Student: The target is an RNA polymerase sigma-70 region 2 domain-containing protein from Eubacteriales: MNDETIVSLYWARDESAIAETSSKYGGLCNHIANYILSNYQDREECINDTYLAVWNAIPDKHPNRFSVFLSRIVRNLALKKYEYISAAKRNPSVVTSLEELGD

The starting antibody Fv, numbered sequentially along each chain, is: VH: EVQLVESGGGLVKPGGSLKLSCTASGFTVDSDTMSWVRQTPEKRLEWVAFIVHKVNVKYYPDTVKGRFTISRDNAENTLYLQMSSLKSEDTAIYYCARGFRQPVDYWGLGTTLTVSS VL: DIQMTQSPSSLSASLGGRVTITCKASQDIKKNIAWYQHKPGKGPRLLIHYASTLQPGIPSRFSGSGSGRDYSFSISNLEPEDVATYYCLQRRRISSFGAGTKLELK

A model of the two together, with the target as the first chain:
């Protein structure tokens, strides 16, 4: 299915738009997410969140190049998730810093 | 000829687990986006999960994310909702529903979950 | 996301009469609205989609209208079987329901 048809399904609020996006671009989304997120469950969540973000965005947007639009969204969501995971790992560092300040 | 039959509801204590089932007839569960929707005691309707047709793309609102899992078994033509860490606010009638090119057009009869001490 | 404000919360009307229920969206939903009937012990029943399009088999005494943020649903020639709770649902984004309107006969 070509990208213009996929985008028209999003405008029609047809949920098959998500299935067609996943079938055509699932590999691309996984490739991009895999560069940023090492954990499979984090990548799966990121990719599912990407399809939701596209569903919410397209009624108000008219992407000229759907794959570039999709790639930007998956990359942005993967980076946000990476930053969240990295911040959570640093929580023990905050405790360690407090211990260093003790005498 | 489309029918959706939910089962597996009951009384569960807070923190407990339960699995709901929805058996479909007249269509295959992987041919349509399938949903679980609940009606609260206050009569509000809420989406709790959906799974996109033919693919394993799933969505959960934050209120149930991490506690609920939607799945389907194409051989049994059945949709599932696995629920864990149940809270009193999860008390509701749970409906299996089919979405296709238009708003959800077929709903089951519902199965009742009560989460109470 | 998109809030649906449904009014009134309950209605009482006479057999053969007419009622109107409204839903106001927090933003323009461009007619991406559906109306459901829900009776106790049954699953919800889709009556109208895309603001005004009746589902097959739904009597023409059910109607819907509206645009932008403001939508209406009406039942004329009320019958006893119309006693139910009615909901609007937006599909412009991730779906959300109105709070419902309980219809009773006097």
């Amino acid at each position: 299915m070509n990208d213009e048809t996929i985008v028209s399904l999003y405008w029609a609020r047809d949920e098959s738009a998500i299935a067609e996006t996943s079938s055509k671009y699932g590999g691309l989304c996984n490739h991009i997410a895999n560069y940023i997120l090492s954990n499979y469950q984090d990548r799966e969540e990121c990719i599912n969140d990407t399809y939701l973000a596209v569903w919410n965005a397209i009624p108000d947007k008219h992407p000229n190049r759907f794959s570039v639009f999709l790639s930007r969204i998956v990359r942005n969501l993967a980076l946000k998730k990476y930053e969240y995971i990295s911040a959570a790992k640093r929580n023990p560092s905050v405790v360690t810093s407090l211990e260093e300040l003790g005498d | 000829e489309v029918q959706l039959v939910e089962s597996g509801g009951g009384l569960v204590k807070p923190g407990g687990s339960l699995k709901l089932s929805c058996t479909a007839s007249g269509f295959t569960v992987d041919s349509d986006t399938m949903s679980w929707v609940r009606q609260t005691p206050e009569k509000r309707l809420e989406w709790v999960a959906f799974i996109v047709h033919k693919v394993n793309v799933k969505y959960y609102p934050d209120t149930v994310k991490g506690r609920f899992t939607i799945s389907r078994d194409n051989a049994e033509n059945t949709l599932y909702l696995q629920m864990s860490s149940l809270k009193s606010e999860d008390t509701a009638i749970y409906y299996c529903a089919r979405g296709f090119r238009q708003p959800v057009d077929y709903w089951g009869l519902g199965t009742t979950l009560t989460v109470s001490s | 996301d998109i809030q649906m404000t449904q009014s009134p919360s309950s209605l009482s009307a006479s057999l053969g009469g007419r009622v109107t229920i409204t839903c106001k969206a927090s933003q323009d939903i461009k007619k991406n609205i559906a109306w459901y009937q829900h009776k106790p012990g049954k699953g919800p029943r889709l009556l109208i989609h895309y603001a005004s399009t009746l589902q097959p088999g739904i009597p023409s005494r059910f109607s819907g209208s509206g645009s932008g943020r403001d939508y209406s649903f009406s039942i004329s020639n009320l019958e006893p079987e119309d006693v139910a709770t009615y909901y609007c649902l937006q599909r412009r984004r991730i779906s959300s329901f109105g709070a419902g309107t309980k219809l009773e006969l006097k």

Tutor: All structures and outcomes here are a model's predictions, unverified by measurement.

Student: What happens with heavy-chain phenylalanine 100 to glycine, plus light-chain arginine 92 to lysine?

Tutor: That is a predicted gain, and this mutant becomes the reference. In CDR-H3, Phe100 only grazes the target, as does glycine. In CDR-L3, Lys92 keeps arginine's salt bridge to target Asp60 but loses its hydrogen bond to the target's Pro59 backbone. Light-chain Lys30 now engages both residues. Neither swap can be credited alone.

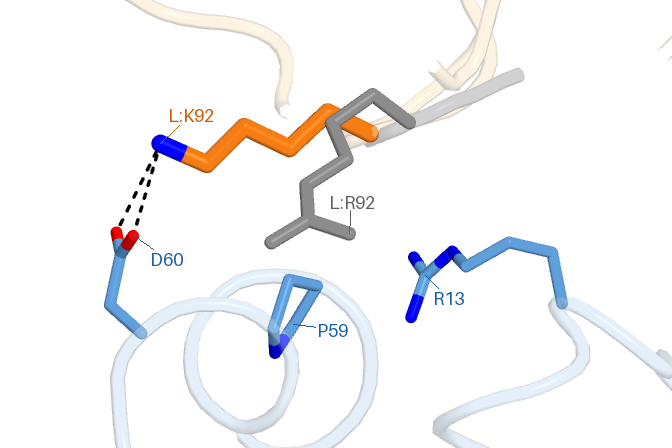
Light-chain arginine 92 to lysine beside target Arg13, Pro59 and Asp60, with the old side chain gray, the new one orange and the target blue. Throughout, dashed lines are the polar contacts of just the one model drawn; some don't hold up in repeat predictions, and the text doesn't count them.

Student: And heavy-chain valine 55 to histidine with tyrosine 59 to leucine, both in CDR-H2?

Tutor: It ranks about level, so the reference stays. His55 extends valine's contact with target Ala19 to Ser22 and Ser23. Leu59 still rests against target Leu52 and adds Asn48, but cannot make tyrosine's hydrogen bond to the Leu52 backbone. The changes may offset each other.

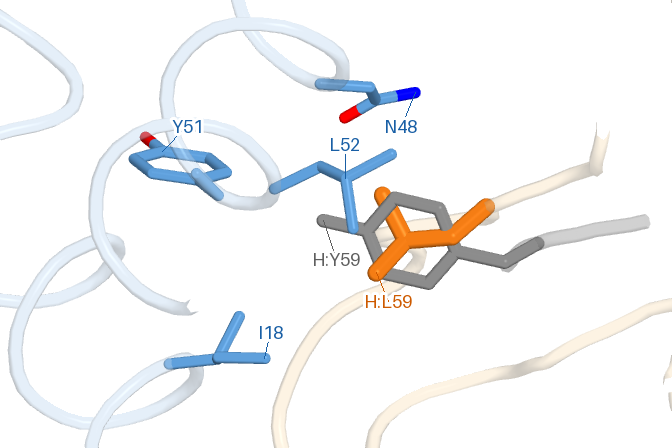
Heavy-chain tyrosine 59 to leucine, near target Ile18, Asn48, Tyr51 and Leu52.

Student: What about heavy-chain threonine 33 to serine and valine 55 to tryptophan, with light-chain isoleucine 94 to valine?

Tutor: The mutant ranks lower and is dropped. Ser33 in CDR-H1 still touches target Glu15, and Val94 in CDR-L3 keeps its contacts with target Leu52 and Asn56. Trp55 covers more of the target helix and hydrogen-bonds to its Ala19 backbone, so the contacts don't explain the loss.

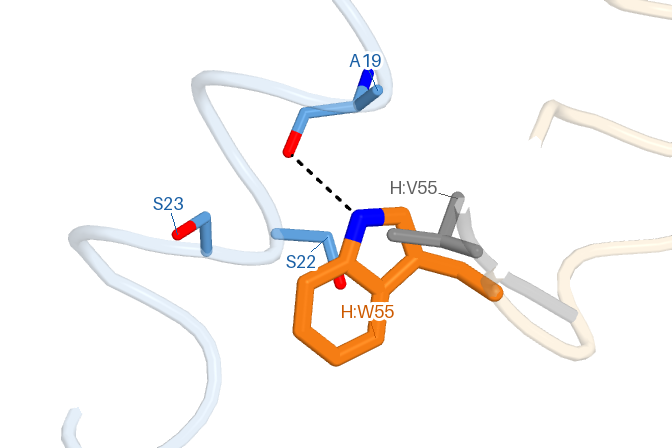
Heavy-chain valine 55 to tryptophan, near target Ala19, Ser22 and Ser23.

Student: Heavy-chain valine 52 to lysine, together with light-chain arginine 91 to phenylalanine?

Tutor: A large predicted loss, and we keep the reference. The model cannot place this mutant reliably. Val52 in CDR-H2 lies against target Ile18 and Ala19, a nonpolar patch ill suited to a charge. Arg91 in CDR-L3 forms a salt bridge with target Glu15, which phenylalanine cannot. Either swap could be responsible.

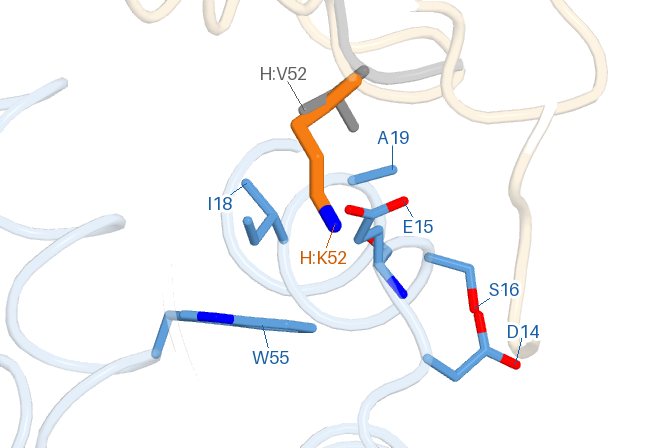
Heavy-chain valine 52 to lysine, laid onto the reference pose near target Glu15, Ile18 and Ala19.

Student: How do heavy-chain glycine 99 to arginine and arginine 101 to lysine fare?

Tutor: They are predicted to stabilize the complex, and both carry forward. Gly99 hardly reaches target Glu15, whereas Arg99 forms a salt bridge with it. Lys101 touches target Asp14 more lightly than arginine does. The new charge pair is a plausible cause, though these CDR-H3 swaps come together.

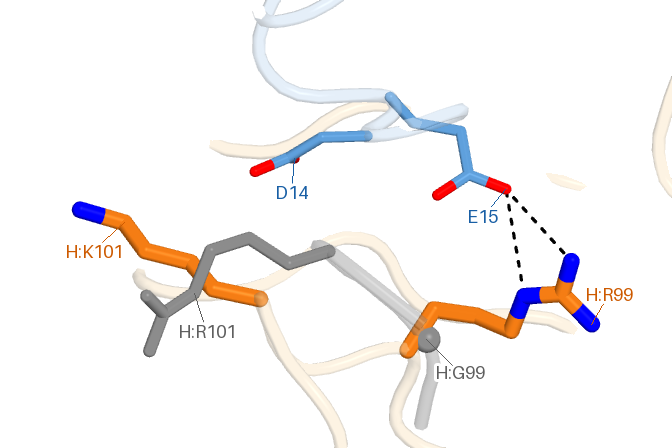
Heavy-chain glycine 99 to arginine and arginine 101 to lysine, near target Asp14 and Glu15.

Student: Light-chain lysine 30 to histidine, in CDR-L1?

Tutor: The ranking is essentially unchanged, so lysine stays. Both lie against target Pro59, and histidine trades a hydrogen bond to that residue's backbone for one to target Asp60, apparently an even exchange.

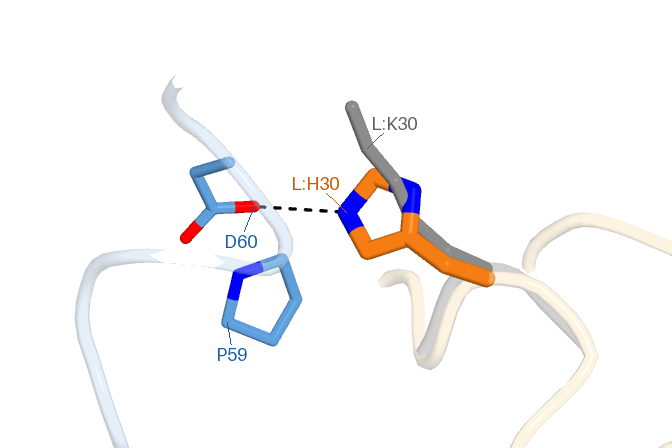
Light-chain lysine 30 to histidine, near target Pro59 and Asp60.

Student: What does heavy-chain phenylalanine 50 to leucine do?

Tutor: It ranks higher and joins the reference. Either side chain at this CDR-H2 position only brushes target Glu15, and light-chain Lys30 even loses its hydrogen bond to target Pro59. The contacts leave this gain unexplained.

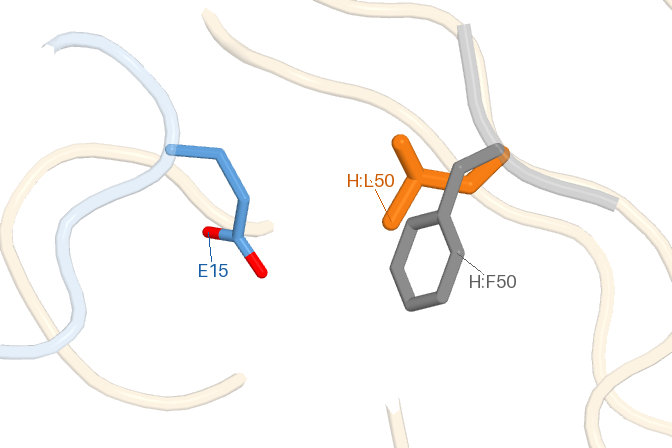
Heavy-chain phenylalanine 50 to leucine, near target Glu15.

Student: Suppose we take heavy-chain histidine 53 to leucine and arginine 99 to serine.

Tutor: That is predicted to destabilize the complex, so the reference holds. His53 in CDR-H2 sits against target Ser16 and Ala19, while Leu53 finds no lasting contact. Ser99 replaces the salt bridge to target Glu15 with a hydrogen bond. Heavy-chain Thr33 and the Gly100 backbone also bond to Glu15 now, seemingly without making up the difference.

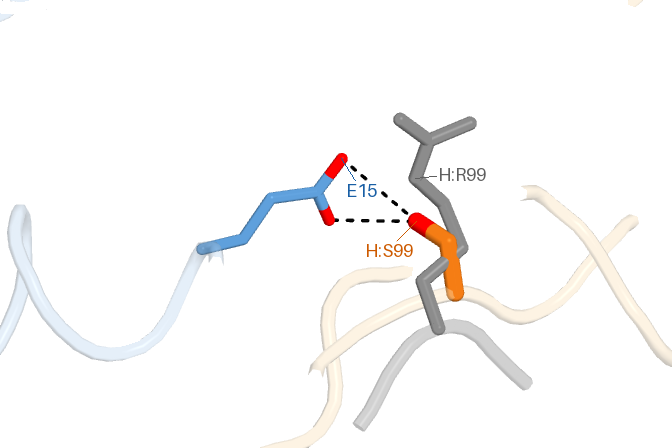
Heavy-chain arginine 99 to serine, near target Glu15.

Student: And heavy-chain threonine 33 to arginine and glycine 100 to tyrosine, with light-chain lysine 92 to histidine?

Tutor: This mutant ranks far lower and is discarded. Arg33 adds a salt bridge to target Glu15, Tyr100 makes no more lasting contact than glycine, and His92 reduces the salt bridge with target Asp60 to a hydrogen bond. Crowding near Glu15 or the lost charge pair might be the cost.

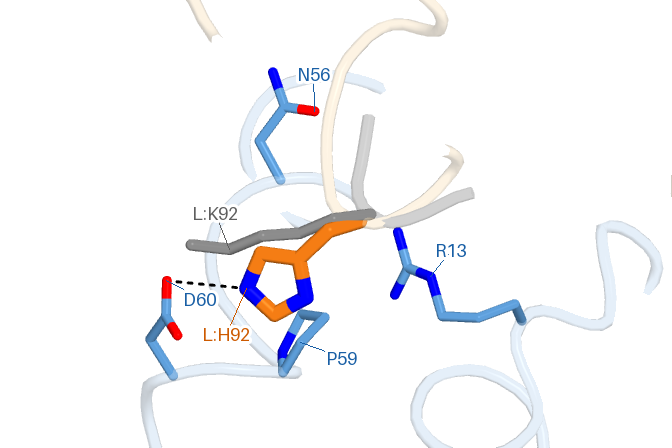
Light-chain lysine 92 to histidine, near target Arg13, Asn56, Pro59 and Asp60.

Student: What about heavy-chain aspartate 32 to tyrosine, histidine 53 to leucine and arginine 99 to serine?

Tutor: Together they give a predicted gain and make the new reference. Leu53 now lies against target Glu15 and Ser16, and heavy-chain Ser99, Thr33 and the Gly100 backbone hydrogen-bond to Glu15. The swaps at 53 and 99 lose ground as a pair, so Tyr32 in CDR-H1 makes the difference. Like aspartate, it has no stable target contact. Perhaps it settles the loops, or removes a negative charge near an acidic surface.

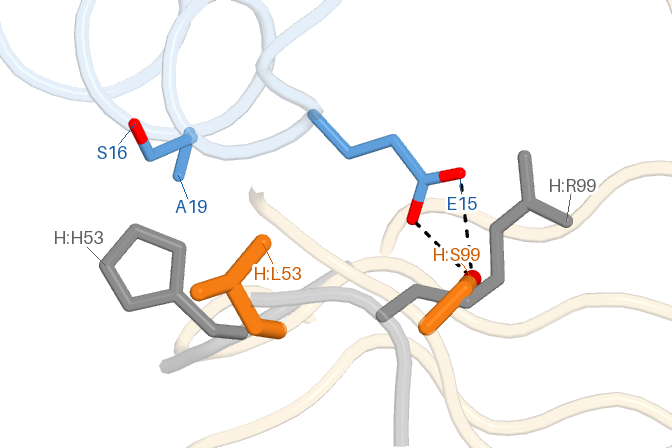
Heavy-chain histidine 53 to leucine and arginine 99 to serine, near target Glu15, Ser16 and Ala19.

Student: Light-chain isoleucine 94 to valine, by itself?

Tutor: No real change is predicted, and isoleucine remains. Valine keeps the contact with target Leu52, and its backbone hydrogen-bonds to target Asn56. This suggests the earlier loss with Val94 comes from its companion swaps.

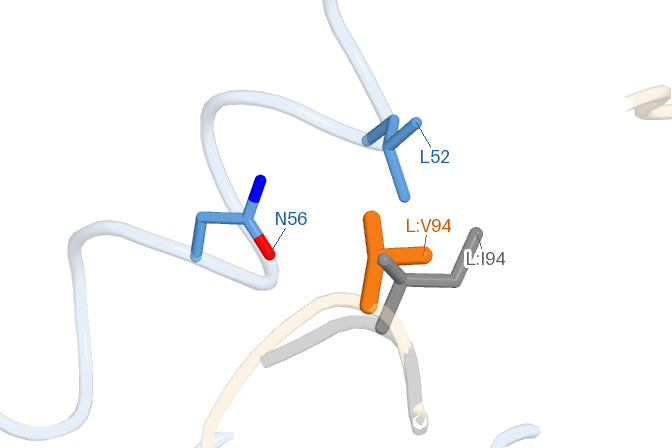
Light-chain isoleucine 94 to valine, near target Leu52 and Asn56.

Student: Heavy-chain leucine 53 to tyrosine?

Tutor: The predicted loss is large, so leucine stays. Tyrosine leaves target Glu15 to lie on Ser16 and Ala19. The backbone hydrogen bond between heavy-chain Gly100 and Glu15 disappears, and light-chain Arg91 sits less snugly against that glutamate. The larger ring probably disturbs the fit around it.

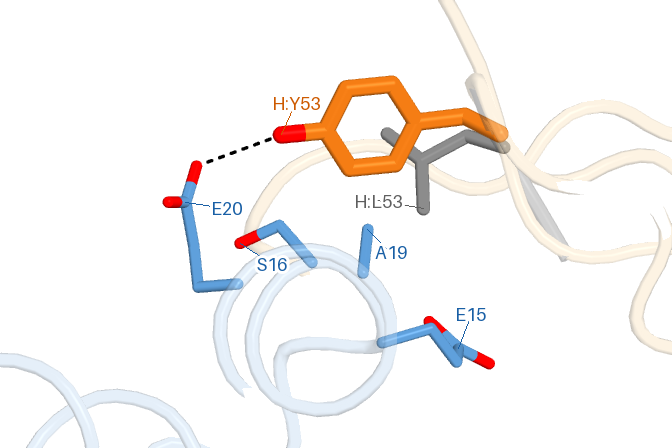
Heavy-chain leucine 53 to tyrosine, near target Glu15, Ser16, Ala19 and Glu20.

Student: How about heavy-chain glycine 100 to glutamate?

Tutor: It ranks higher, and we carry it forward. Glu100 keeps the backbone-to-backbone hydrogen bond with target Glu15, but brings its charge close to target Asp14, which should repel it. Meanwhile heavy-chain Val57 picks up target Leu52, and the heavy-chain Lys58 backbone bonds to target Asn48 as other Asn48 contacts vanish. That resettling might help, but the cause is unclear.

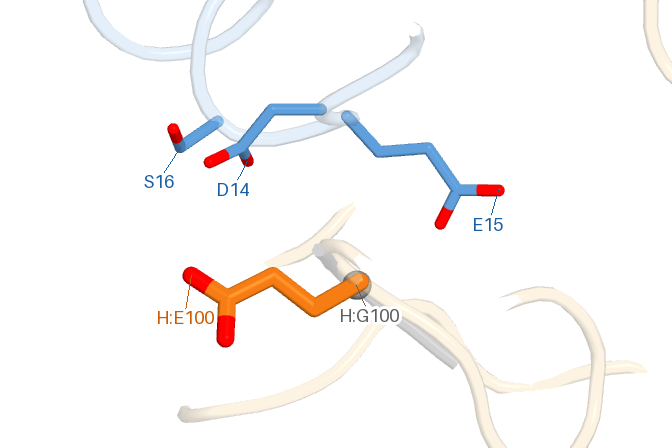
Heavy-chain glycine 100 to glutamate, near target Asp14, Glu15 and Ser16.

Student: Heavy-chain tyrosine 59 to valine?

Tutor: A predicted loss, so tyrosine is kept. Valine scarcely reaches target Leu52, which tyrosine covers, and heavy-chain Val57 loses Leu52 too. Leucine at 59 does reach it in the earlier, level mutant, so length probably matters more than the ring.

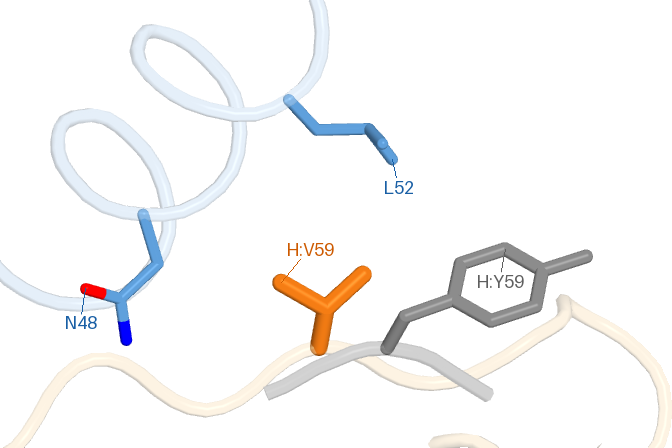
Heavy-chain tyrosine 59 to valine, near target Asn48 and Leu52.

Student: And heavy-chain valine 55 to aspartate?

Tutor: That is predicted to destabilize the complex sharply, and valine stays. Aspartate hydrogen-bonds to target Ser22 but gives up the nonpolar contact with target Ala19. Heavy-chain Leu53 also slips off target Glu15, and Val57 off target Leu52. A carboxylate is probably costly to bury here.

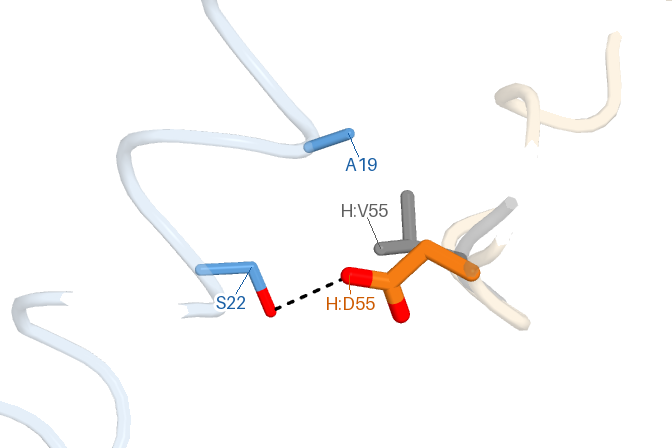
Heavy-chain valine 55 to aspartate, near target Ala19 and Ser22.

Student: Light-chain arginine 91 to histidine?

Tutor: This ranks lower, so arginine is retained. Histidine keeps the backbone hydrogen bond to target Arg13, but loses the side-chain bond to that residue's backbone and the salt bridge with target Glu15. Heavy-chain Gln102 steps in at both residues, apparently without replacing arginine's reach and charge.

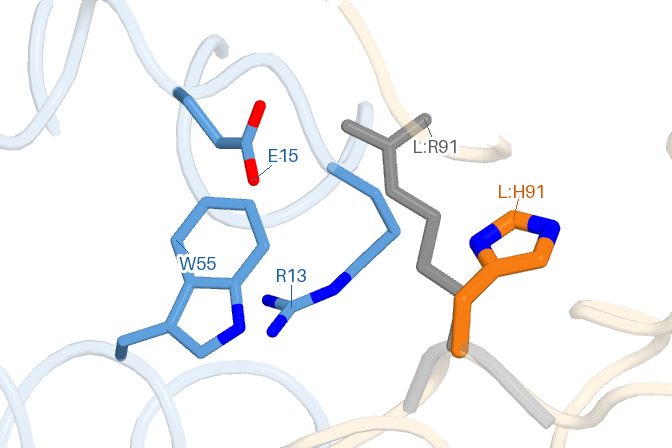
Light-chain arginine 91 to histidine, near target Arg13, Glu15 and Trp55.

Student: What of heavy-chain threonine 33 to histidine, valine 57 to lysine and lysine 101 to tyrosine?

Tutor: The mutant ranks far lower and is set aside. It docks differently: His33 leaves target Glu15 for Ser8 and Trp11, and Tyr101 leaves target Asp14 for His62. In CDR-H2, Lys57 abandons valine's patch of target Ile18, Tyr51 and Leu52 for Leu9 and a salt bridge with Asp14. A charge would suit that patch poorly, but no swap is isolated.

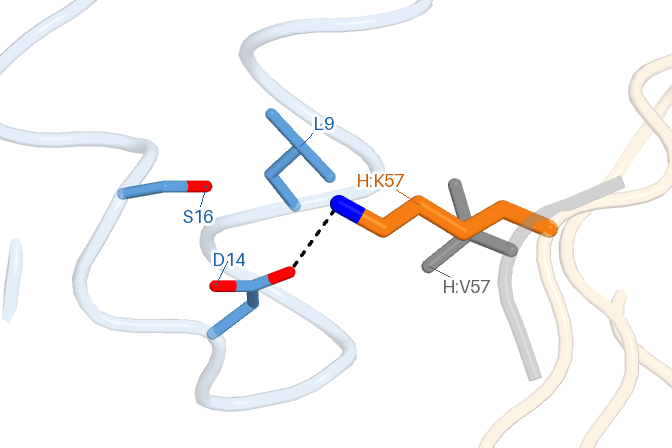
Heavy-chain valine 57 to lysine, with the reference binder laid onto the mutant's pose near target Leu9, Asp14 and Ser16.

Student: Which design is best overall?

Tutor: The reference that gains Glu100, which ranks far above the start and has a confidently predicted interface. It carries heavy-chain Tyr32, Leu50, Leu53, Ser99, Glu100 and Lys101, plus light-chain Lys92: VH: EVQLVESGGGLVKPGGSLKLSCTASGFTVDSYTMSWVRQTPEKRLEWVALIVLKVNVKYYPDTVKGRFTISRDNAENTLYLQMSSLKSEDTAIYYCARSEKQPVDYWGLGTTLTVSS VL: DIQMTQSPSSLSASLGGRVTITCKASQDIKKNIAWYQHKPGKGPRLLIHYASTLQPGIPSRFSGSGSGRDYSFSISNLEPEDVATYYCLQRKRISSFGAGTKLELK

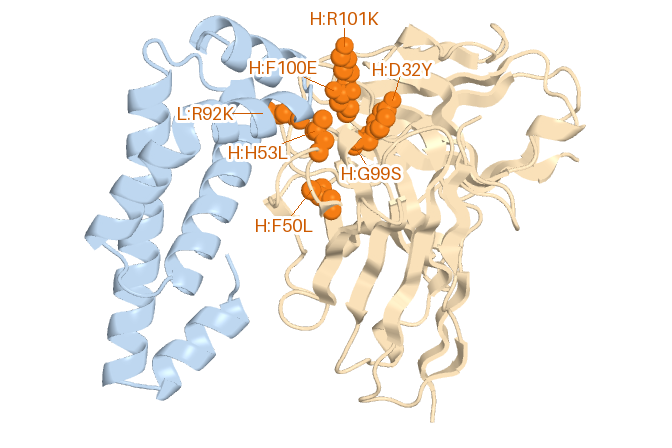
The final complex, with the target pale blue, the binder pale orange and side chains that differ from the start as orange spheres.

Student: So what does this target want?

Tutor: The predictions favor surrounding target Glu15 with a salt bridge from light-chain Arg91 and hydrogen bonds from heavy-chain Thr33, Ser99 and the backbone at 100, with Leu53 alongside. They favor nonpolar heavy-chain residues at 52, 55 and 57 over target Ile18, Ala19 and Tyr51, and a side chain at 59 long enough to reach target Leu52. Light-chain Lys30 and Lys92 meet target Asp60, though histidine also serves at 30. Heavy-chain Tyr32, Leu50 and Glu100 help for reasons the contacts leave open.

They disfavor replacing light-chain Arg91, or putting tyrosine at heavy-chain 53, aspartate at 55 or valine at 59. Lysine at heavy-chain 52 or 57 and bulky residues at 33 are suspect too, though they appear only alongside other swaps.